Side-chain replacements in a minibinder against a bacterial AAA family ATPase

The target is an AAA family ATPase from Xanthomonadaceae, possibly a single domain of it.

Target sequence: MRNSIIVHGPSGCGKTLHRVAIARHFGLAHILDDQDPHALPPGIHASTLLLTSVDLTGTREIAGCDVMTYQAAATAAGVFAPVSQCTGD

Starting binder sequence: SLNHSFMSKELLEIAQQWFDFIKKKLDKGEDVSRAAKNLANMLLQNMGESEEFRDLREAAKEAKEHPEKFGEKEYEKMYRLFKAYSKAALAAQ

Here is the predicted structure of the unmutated complex.
């Protein structure tokens, strides 16, 4: 059994666009979008990618799910980390 | 196809976990609005748009749009409709 992963990032960051690639990389069988991470059943830990726009900076686990930023998840999955967020550098 | 197939057995089991979680909260008199909205989003994202299950889709839309109004009567209606959908989905697999 693989732990579910909550991936958080602001609306429009790419989490929905790249959800299949992220789920595939982490071996997650299911994708639930637009989830409030503070209203999950205990034990929702079975192989699911959950996507949220709620900022979970500093949180490592909710309801048995690992928590990752979109940027960390996208980097791990080999999909784009947006170049536009680096404007002016 | 544009009309999606039924939810998988695994997704149906996840949806059942959501219904059980919400029922426990209702029985305790706890607020269910955020969990009901989560379940509604999950159903709308995965159940497809068949005419046969329009009533379930409409109940989920109401729960998504007005989760603060979701109580025991709304739960019982949506759960009854989900059970019919689940039976059809399992029969199709």
């Amino acid at each position: 059994m693989r732990n579910s992963i909550i991936v958080h990032g602001p609306s429009g960051c790419g989490k929905t666009l790249h959800r299949v690639a992220i789920a595939r990389h982490f071996g997650l069988a299911h994708i639930l979008d637009d989830q409030d991470p503070h209203a999950l059943p205990p034990g929702i830990h079975a192989s699911t990618l959950l996507l949220t726009s709620v900022d979970l900076t500093g949180t490592r686990e909710i309801a048995g799910c690992d928590v990752m930023t979109y940027q960390a998840a996208a980097t791990a999955a080999g999909v784009f980390a947006p170049v536009s967020q680096c404007t002016g550098d | 196809s544009l009309n999606h197939s039924f939810m998988s057995k695994e997704l149906l089991e996840i949806a059942q976990q959501w219904f059980d979680f919400i029922k426990k909260k209702l029985d305790k008199g706890e607020d269910v609005s955020r969990a009901a909205k989560n379940l509604a989003n999950m159903l709308l994202q995965n159940m497809g748009e068949s005419e046969e299950f329009r009533d379930l889709r409409e109940a989920a839309k109401e729960a998504k749009e007005h989760p603060e109004k979701f109580g025991e009567k709304e739960y019982e209606k949506m759960y009854r409709l989900f059970k019919a959908y689940s039976k059809a989905a399992l029969a199709a697999q």

Nothing here was measured: all structures and effects on binding are computed predictions.

The first mutant has tyrosine in place of Gln45, on the binder's second helix, and the predicted verdict is destabilizing for binding. Glutamine rests against the target's Asp33 and hydrogen bonds to its backbone. Tyrosine reaches instead to the target's Arg19 and Ile31, forming a hydrogen bond with the arginine, but this apparently does not repay the loss at Asp33. The starting design remains the running best.

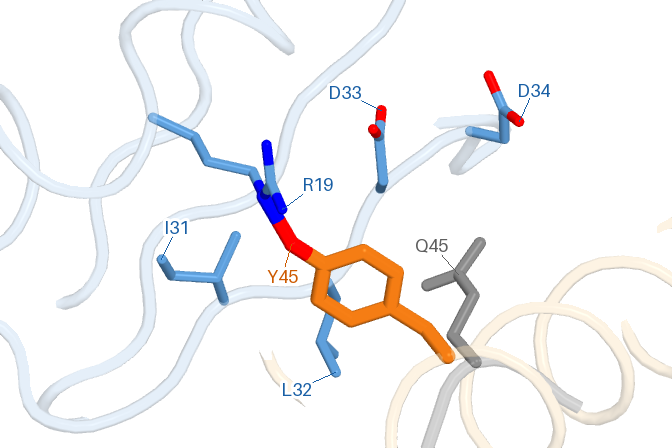
Tyrosine in place of Gln45 near target Arg19, Ile31 and Asp33, with the old side chain gray, the new one orange and target residues blue. Only one of the repeated predictions is pictured each time, with dashes for its possible hydrogen bonds; only those that persist from model to model count as bonds in the text.

The model suggests that glutamine in place of Asn38, also on the second helix, leaves affinity far lower than before. Asparagine lies against the target's Gln35 and Asp36, makes a backbone hydrogen bond with Gln35, and bonds to the main chain of Asp36 and Ala39. The mutant cannot be placed on the target with confidence. Glutamine has the same amide, so its extra methylene probably carries that group out of register.

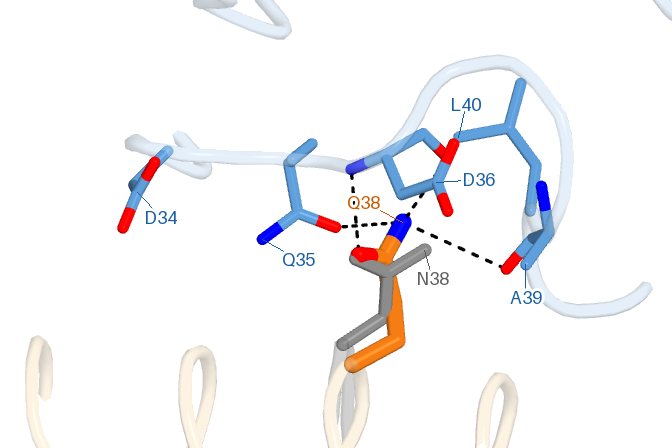
Glutamine in place of Asn38, beside target Gln35, Asp36 and Ala39.

Threonine in place of Asn38 seems, in the prediction, to hurt binding severely. Again no reliable bound arrangement emerges. Threonine is small and polar, but its hydroxyl presumably cannot stand in for an amide that both donates and accepts hydrogen bonds farther from the helix.

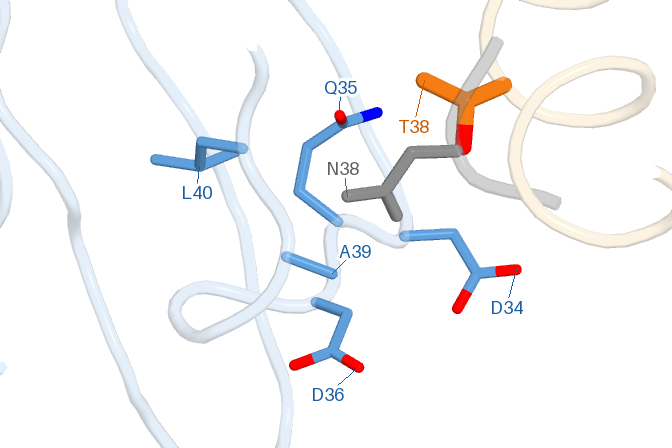
Threonine in place of Asn38, with the target loop from Asp34 to Leu40.

Assuming the binder acquires histidine in place of Glu10, on its first helix, the complex is expected to be less stable. Both side chains lie against the target's His30, so the contacts do not explain the decline. A rigid ring may fit there less comfortably than a flexible polar chain.

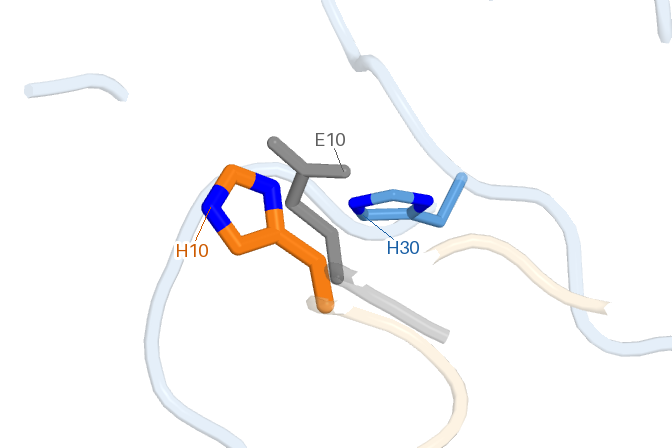
Histidine in place of Glu10, next to target His30.

For histidine in place of Asn38, the computed verdict is strongly destabilizing. The position of the binder on the target becomes uncertain. Imidazole can donate and accept hydrogen bonds, but is probably the wrong size and shape to reproduce asparagine's links to the target backbone.

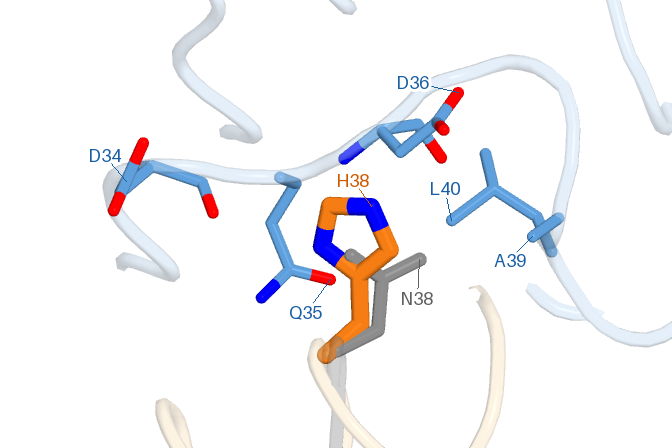
Histidine in place of Asn38, overlaid on the earlier design's pose, near target Gln35, Asp36 and Ala39.

With alanine in place of Ser8, in a binder loop, the model leaves affinity about where it was. Either residue only grazes the target's His30, so the hydroxyl appears to contribute little. A new contact between binder Gln17 and target Pro41 brings no evident benefit, and serine stays.

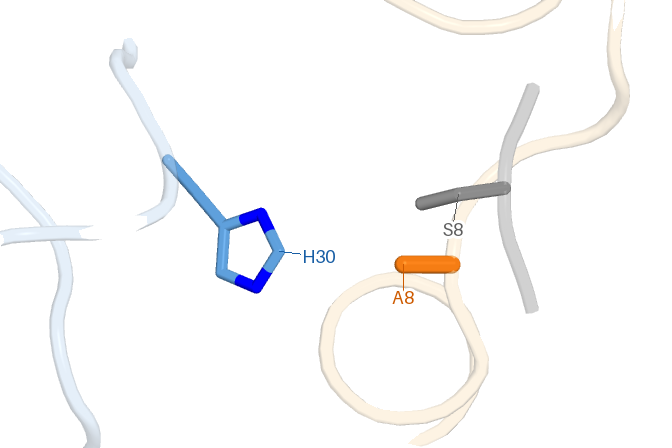
Alanine in place of Ser8, near target His30.

Tyrosine in place of Phe21, on the first helix, looks binding-neutral in the prediction. Both rings cover the target's Leu40, Pro41 and Pro42. Aromatic faces pack well against proline, and the added hydroxyl seems to make little difference. Phenylalanine is retained.

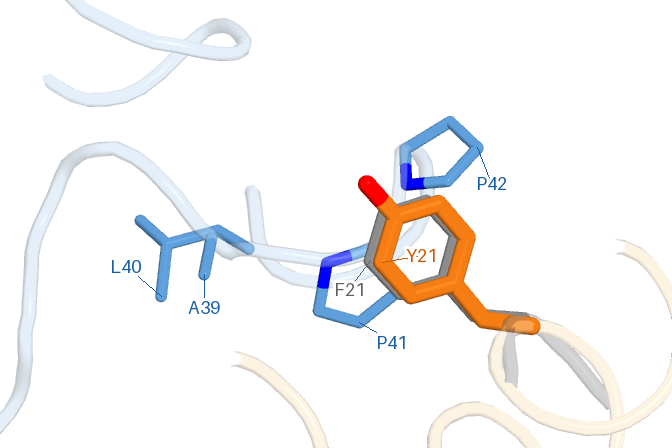
Tyrosine in place of Phe21, beside target Leu40, Pro41 and Pro42.

If the second helix takes histidine in place of Asn41, the modelled complex is about as stable as before. Asparagine hydrogen bonds to the backbone of the target's Asp34, whereas histidine simply leans on that residue. The bond is apparently dispensable, or the packing compensates for it. The running best is unchanged.

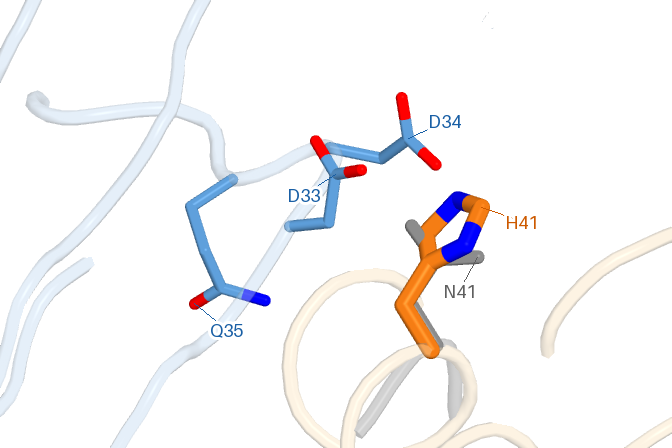
Histidine in place of Asn41, near target Asp33, Asp34 and Gln35.

The next mutant has lysine in place of Ile14, on the first helix, and is predicted to be roughly neutral for binding. Isoleucine sits against the target's His30, while lysine hydrogen bonds to the backbone of the target's Ala46. One kind of contact seems to offset the other, and isoleucine is kept.

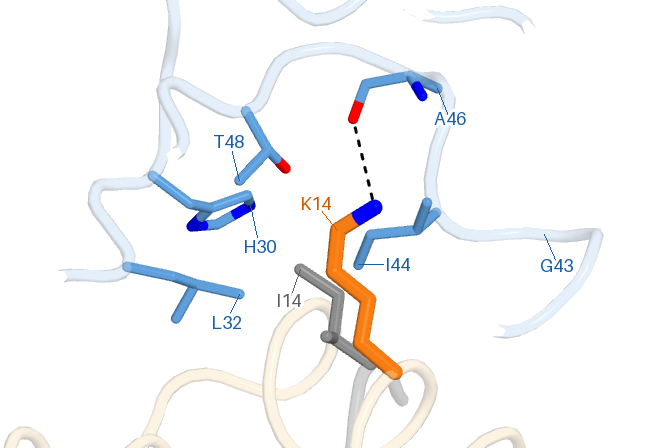
Lysine in place of Ile14, among target His30, Ile44 and Ala46.

According to the model, arginine in place of Phe21 lowers affinity. Of the target's Leu40, Pro41 and Pro42, arginine touches only the last. Since tyrosine is tolerated here, the likely requirement is a broad ring over this nonpolar patch, which a flexible, charged chain covers poorly.

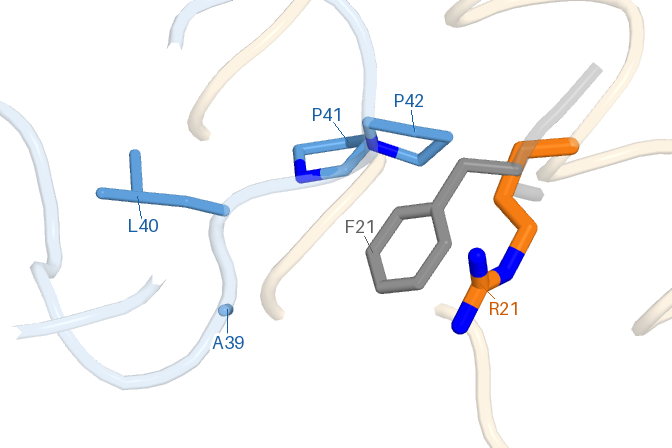
Arginine in place of Phe21, with target residues Ala39 to Pro42.

Leucine in place of Met42, on the second helix, appears to help predicted binding. Both residues pack against the target's Leu32, so the contacts alone do not account for the gain. Leucine is more compact and has fewer rotatable bonds, and may meet the same surface with less loss of freedom. This mutant becomes the running best.

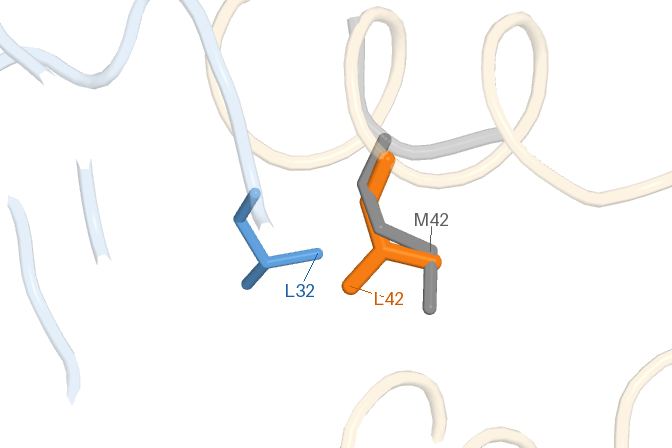
Leucine in place of Met42, facing target Leu32.

Should the binder then acquire phenylalanine in place of Leu42, the complex is expected to be much less stable. The ring still meets the target's Leu32, but the first helix changes its contacts: Ile14 loses target Ala46, while Gln17 gains target Gly43 and Trp18 gains target Gln35. The larger side chain plausibly disturbs the seating of the binder, so leucine stays.

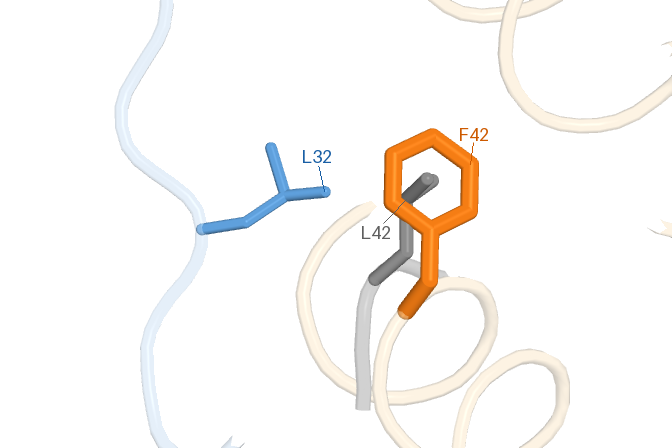
Phenylalanine in place of Leu42, facing target Leu32.

For arginine in place of Asn38, the predicted effect is sharply destabilizing, and no dependable complex is obtained. A positive charge might seem suited to the target's nearby Asp36, but asparagine's hydrogen bonds go to the backbone. Together with glutamine, threonine and histidine, arginine suggests that exact geometry matters more here than polarity or charge.

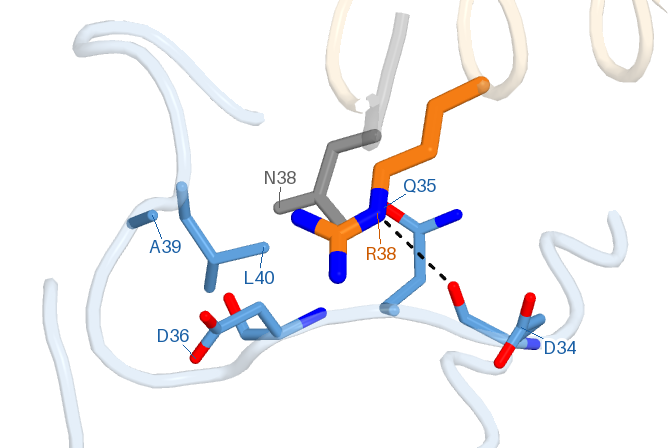
Arginine in place of Asn38, beside target Gln35, Asp36 and Ala39.

The model suggests that glutamine in place of Glu10 leaves affinity essentially unchanged. In the running best, glutamate both touches and hydrogen bonds to the target's His30. Glutamine keeps only the packing, and binder Trp18 picks up target Gln35. Given the histidine result, shape may count for more than charge at this position. Glutamate is retained.

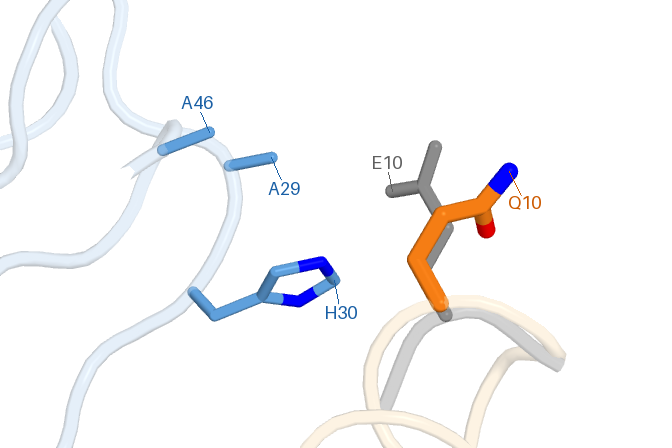
Glutamine in place of Glu10, near target Ala29, His30 and Ala46.

Phenylalanine in place of Trp18, on the first helix, seems to help binding in the model. Tryptophan lies on the target's Ala39, Leu40 and Pro41; phenylalanine gives up Ala39 but adds Leu32 and Ile44. Elsewhere, binder Glu13 gains a hydrogen bond to target His45 and binder Gln17 settles against target Pro41 and Ile44, although binder Ile14 loses target Ala46. The smaller ring probably nests better among these nonpolar residues and lets the helix sit more favorably. The running best now carries both Phe18 and Leu42.

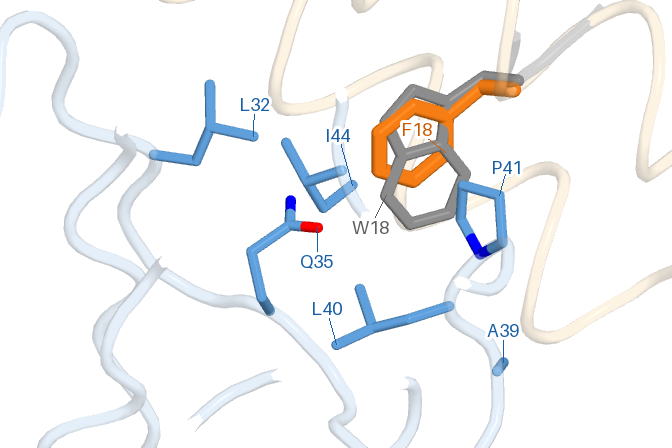
Phenylalanine in place of Trp18, among target Leu32, Leu40, Pro41 and Ile44.

Assuming the binder takes leucine in place of Gln45, the computed complex is far less stable. Leucine cannot hydrogen bond to the backbone of the target's Asp33, and only brushes that residue and Ile31. Binder Glu13 and Gln17 also lose their hydrogen bonds to target His45. Tyrosine forfeits the Asp33 bond too, which points to that bond as the reason to keep glutamine.

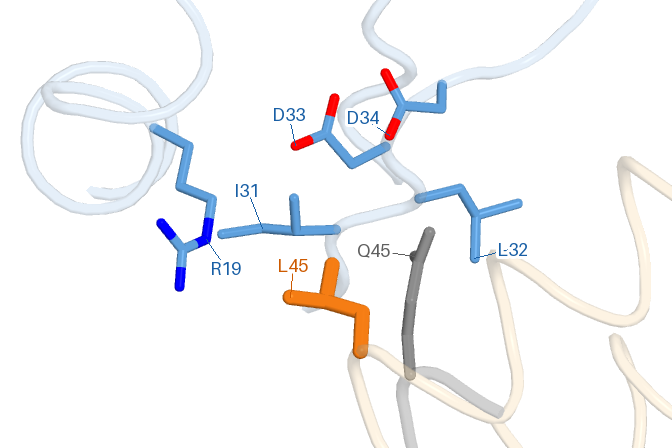
Leucine in place of Gln45, near target Ile31 and Asp33.

A mutant with lysine in place of Arg34, on the second helix, is computed to be about neutral for binding. Arginine forms a salt bridge with the target's Asp36, and lysine merely rests against it. The bridge thus seems inessential, at least while a positive charge remains nearby. Arginine stays.

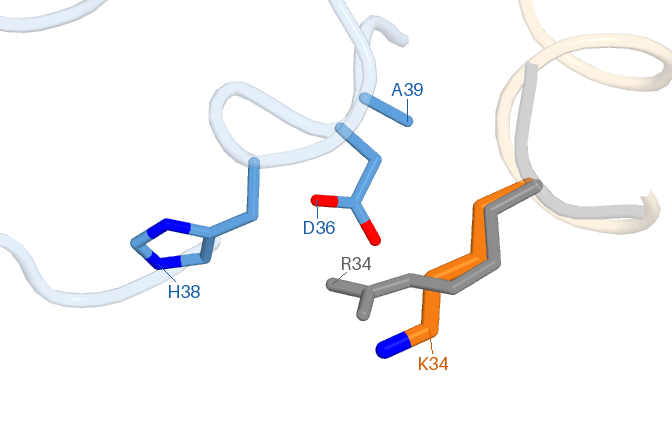
Lysine in place of Arg34, next to target Asp36.

With histidine in place of Leu42, the model puts affinity far below that of the running best. Leucine's packing on the target's Leu32 gives way to glancing contact with Leu32 and Gln35, and the binder's hydrogen bonds to target His45 disappear. Both rings tried here fare badly, implying a site shaped for an aliphatic chain, and histidine's polarity may be a further liability.

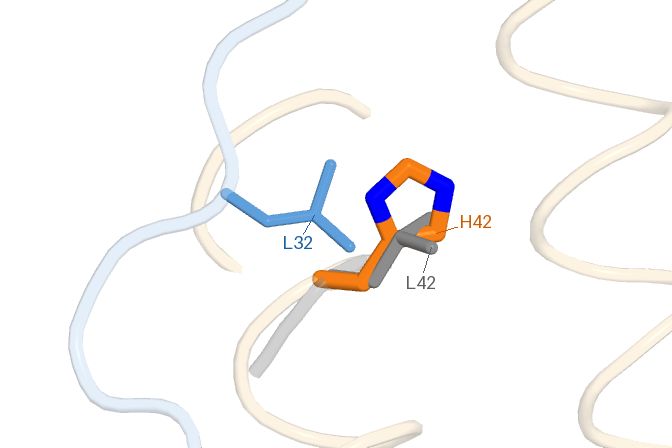
Histidine in place of Leu42, facing target Leu32.

Alanine in place of Ile14 appears to hurt predicted binding greatly. In the running best, isoleucine contacts the target's His30 and Ile44, whereas alanine scarcely reaches Ile44. Binder Glu10 and Glu13 lose their hydrogen bonds to target His30 and His45, and binder Phe18 parts from target Leu32. Since lysine was tolerated in the starting design, the position probably needs enough side chain to span the gap, though not necessarily a wholly nonpolar one.

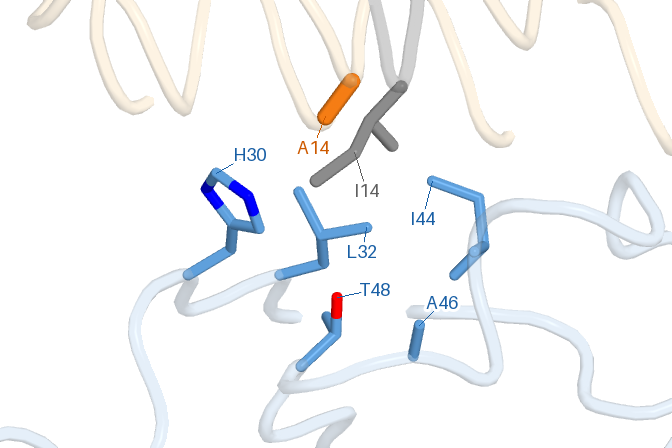
Alanine in place of Ile14, among target His30, Leu32 and Ile44.

The best design overall has leucine in place of Met42 and phenylalanine in place of Trp18. It is predicted to bind far better than the starting design, with a confidently modelled interface.

Final binder sequence: SLNHSFMSKELLEIAQQFFDFIKKKLDKGEDVSRAAKNLANLLLQNMGESEEFRDLREAAKEAKEHPEKFGEKEYEKMYRLFKAYSKAALAAQ

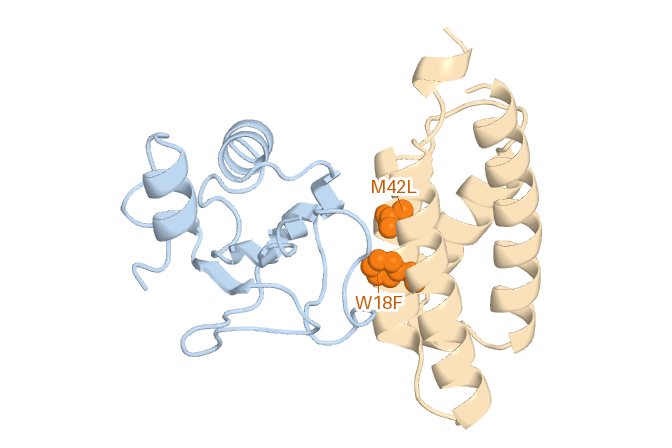
The final complex, with the target pale blue, the binder pale orange and the side chains that differ from the start as orange spheres.

Against this target, the predictions favor well-fitted nonpolar side chains alongside amides that reach the target's backbone. On the binder's first helix, phenylalanine at 18 suits the target's Leu32, Leu40, Pro41 and Ile44, and phenylalanine or tyrosine at 21 covers its Leu40, Pro41 and Pro42. Position 14 needs a substantial side chain near the target's His30 and Ile44, and position 10 takes glutamate or glutamine beside the same histidine. On the second helix, the favored residues are leucine at 42 against the target's Leu32, glutamine at 45 for the backbone of its Asp33, and asparagine at 38 for the backbone of its Gln35, Asp36 and Ala39. Binder positions 8, 34 and 41 each tolerate the replacement tried.

The predictions weigh most heavily against replacing the binder's Asn38, putting a ring at 42, trimming 14 to alanine or placing leucine at 45. They also disfavor tyrosine at 45, arginine at 21 and histidine at 10.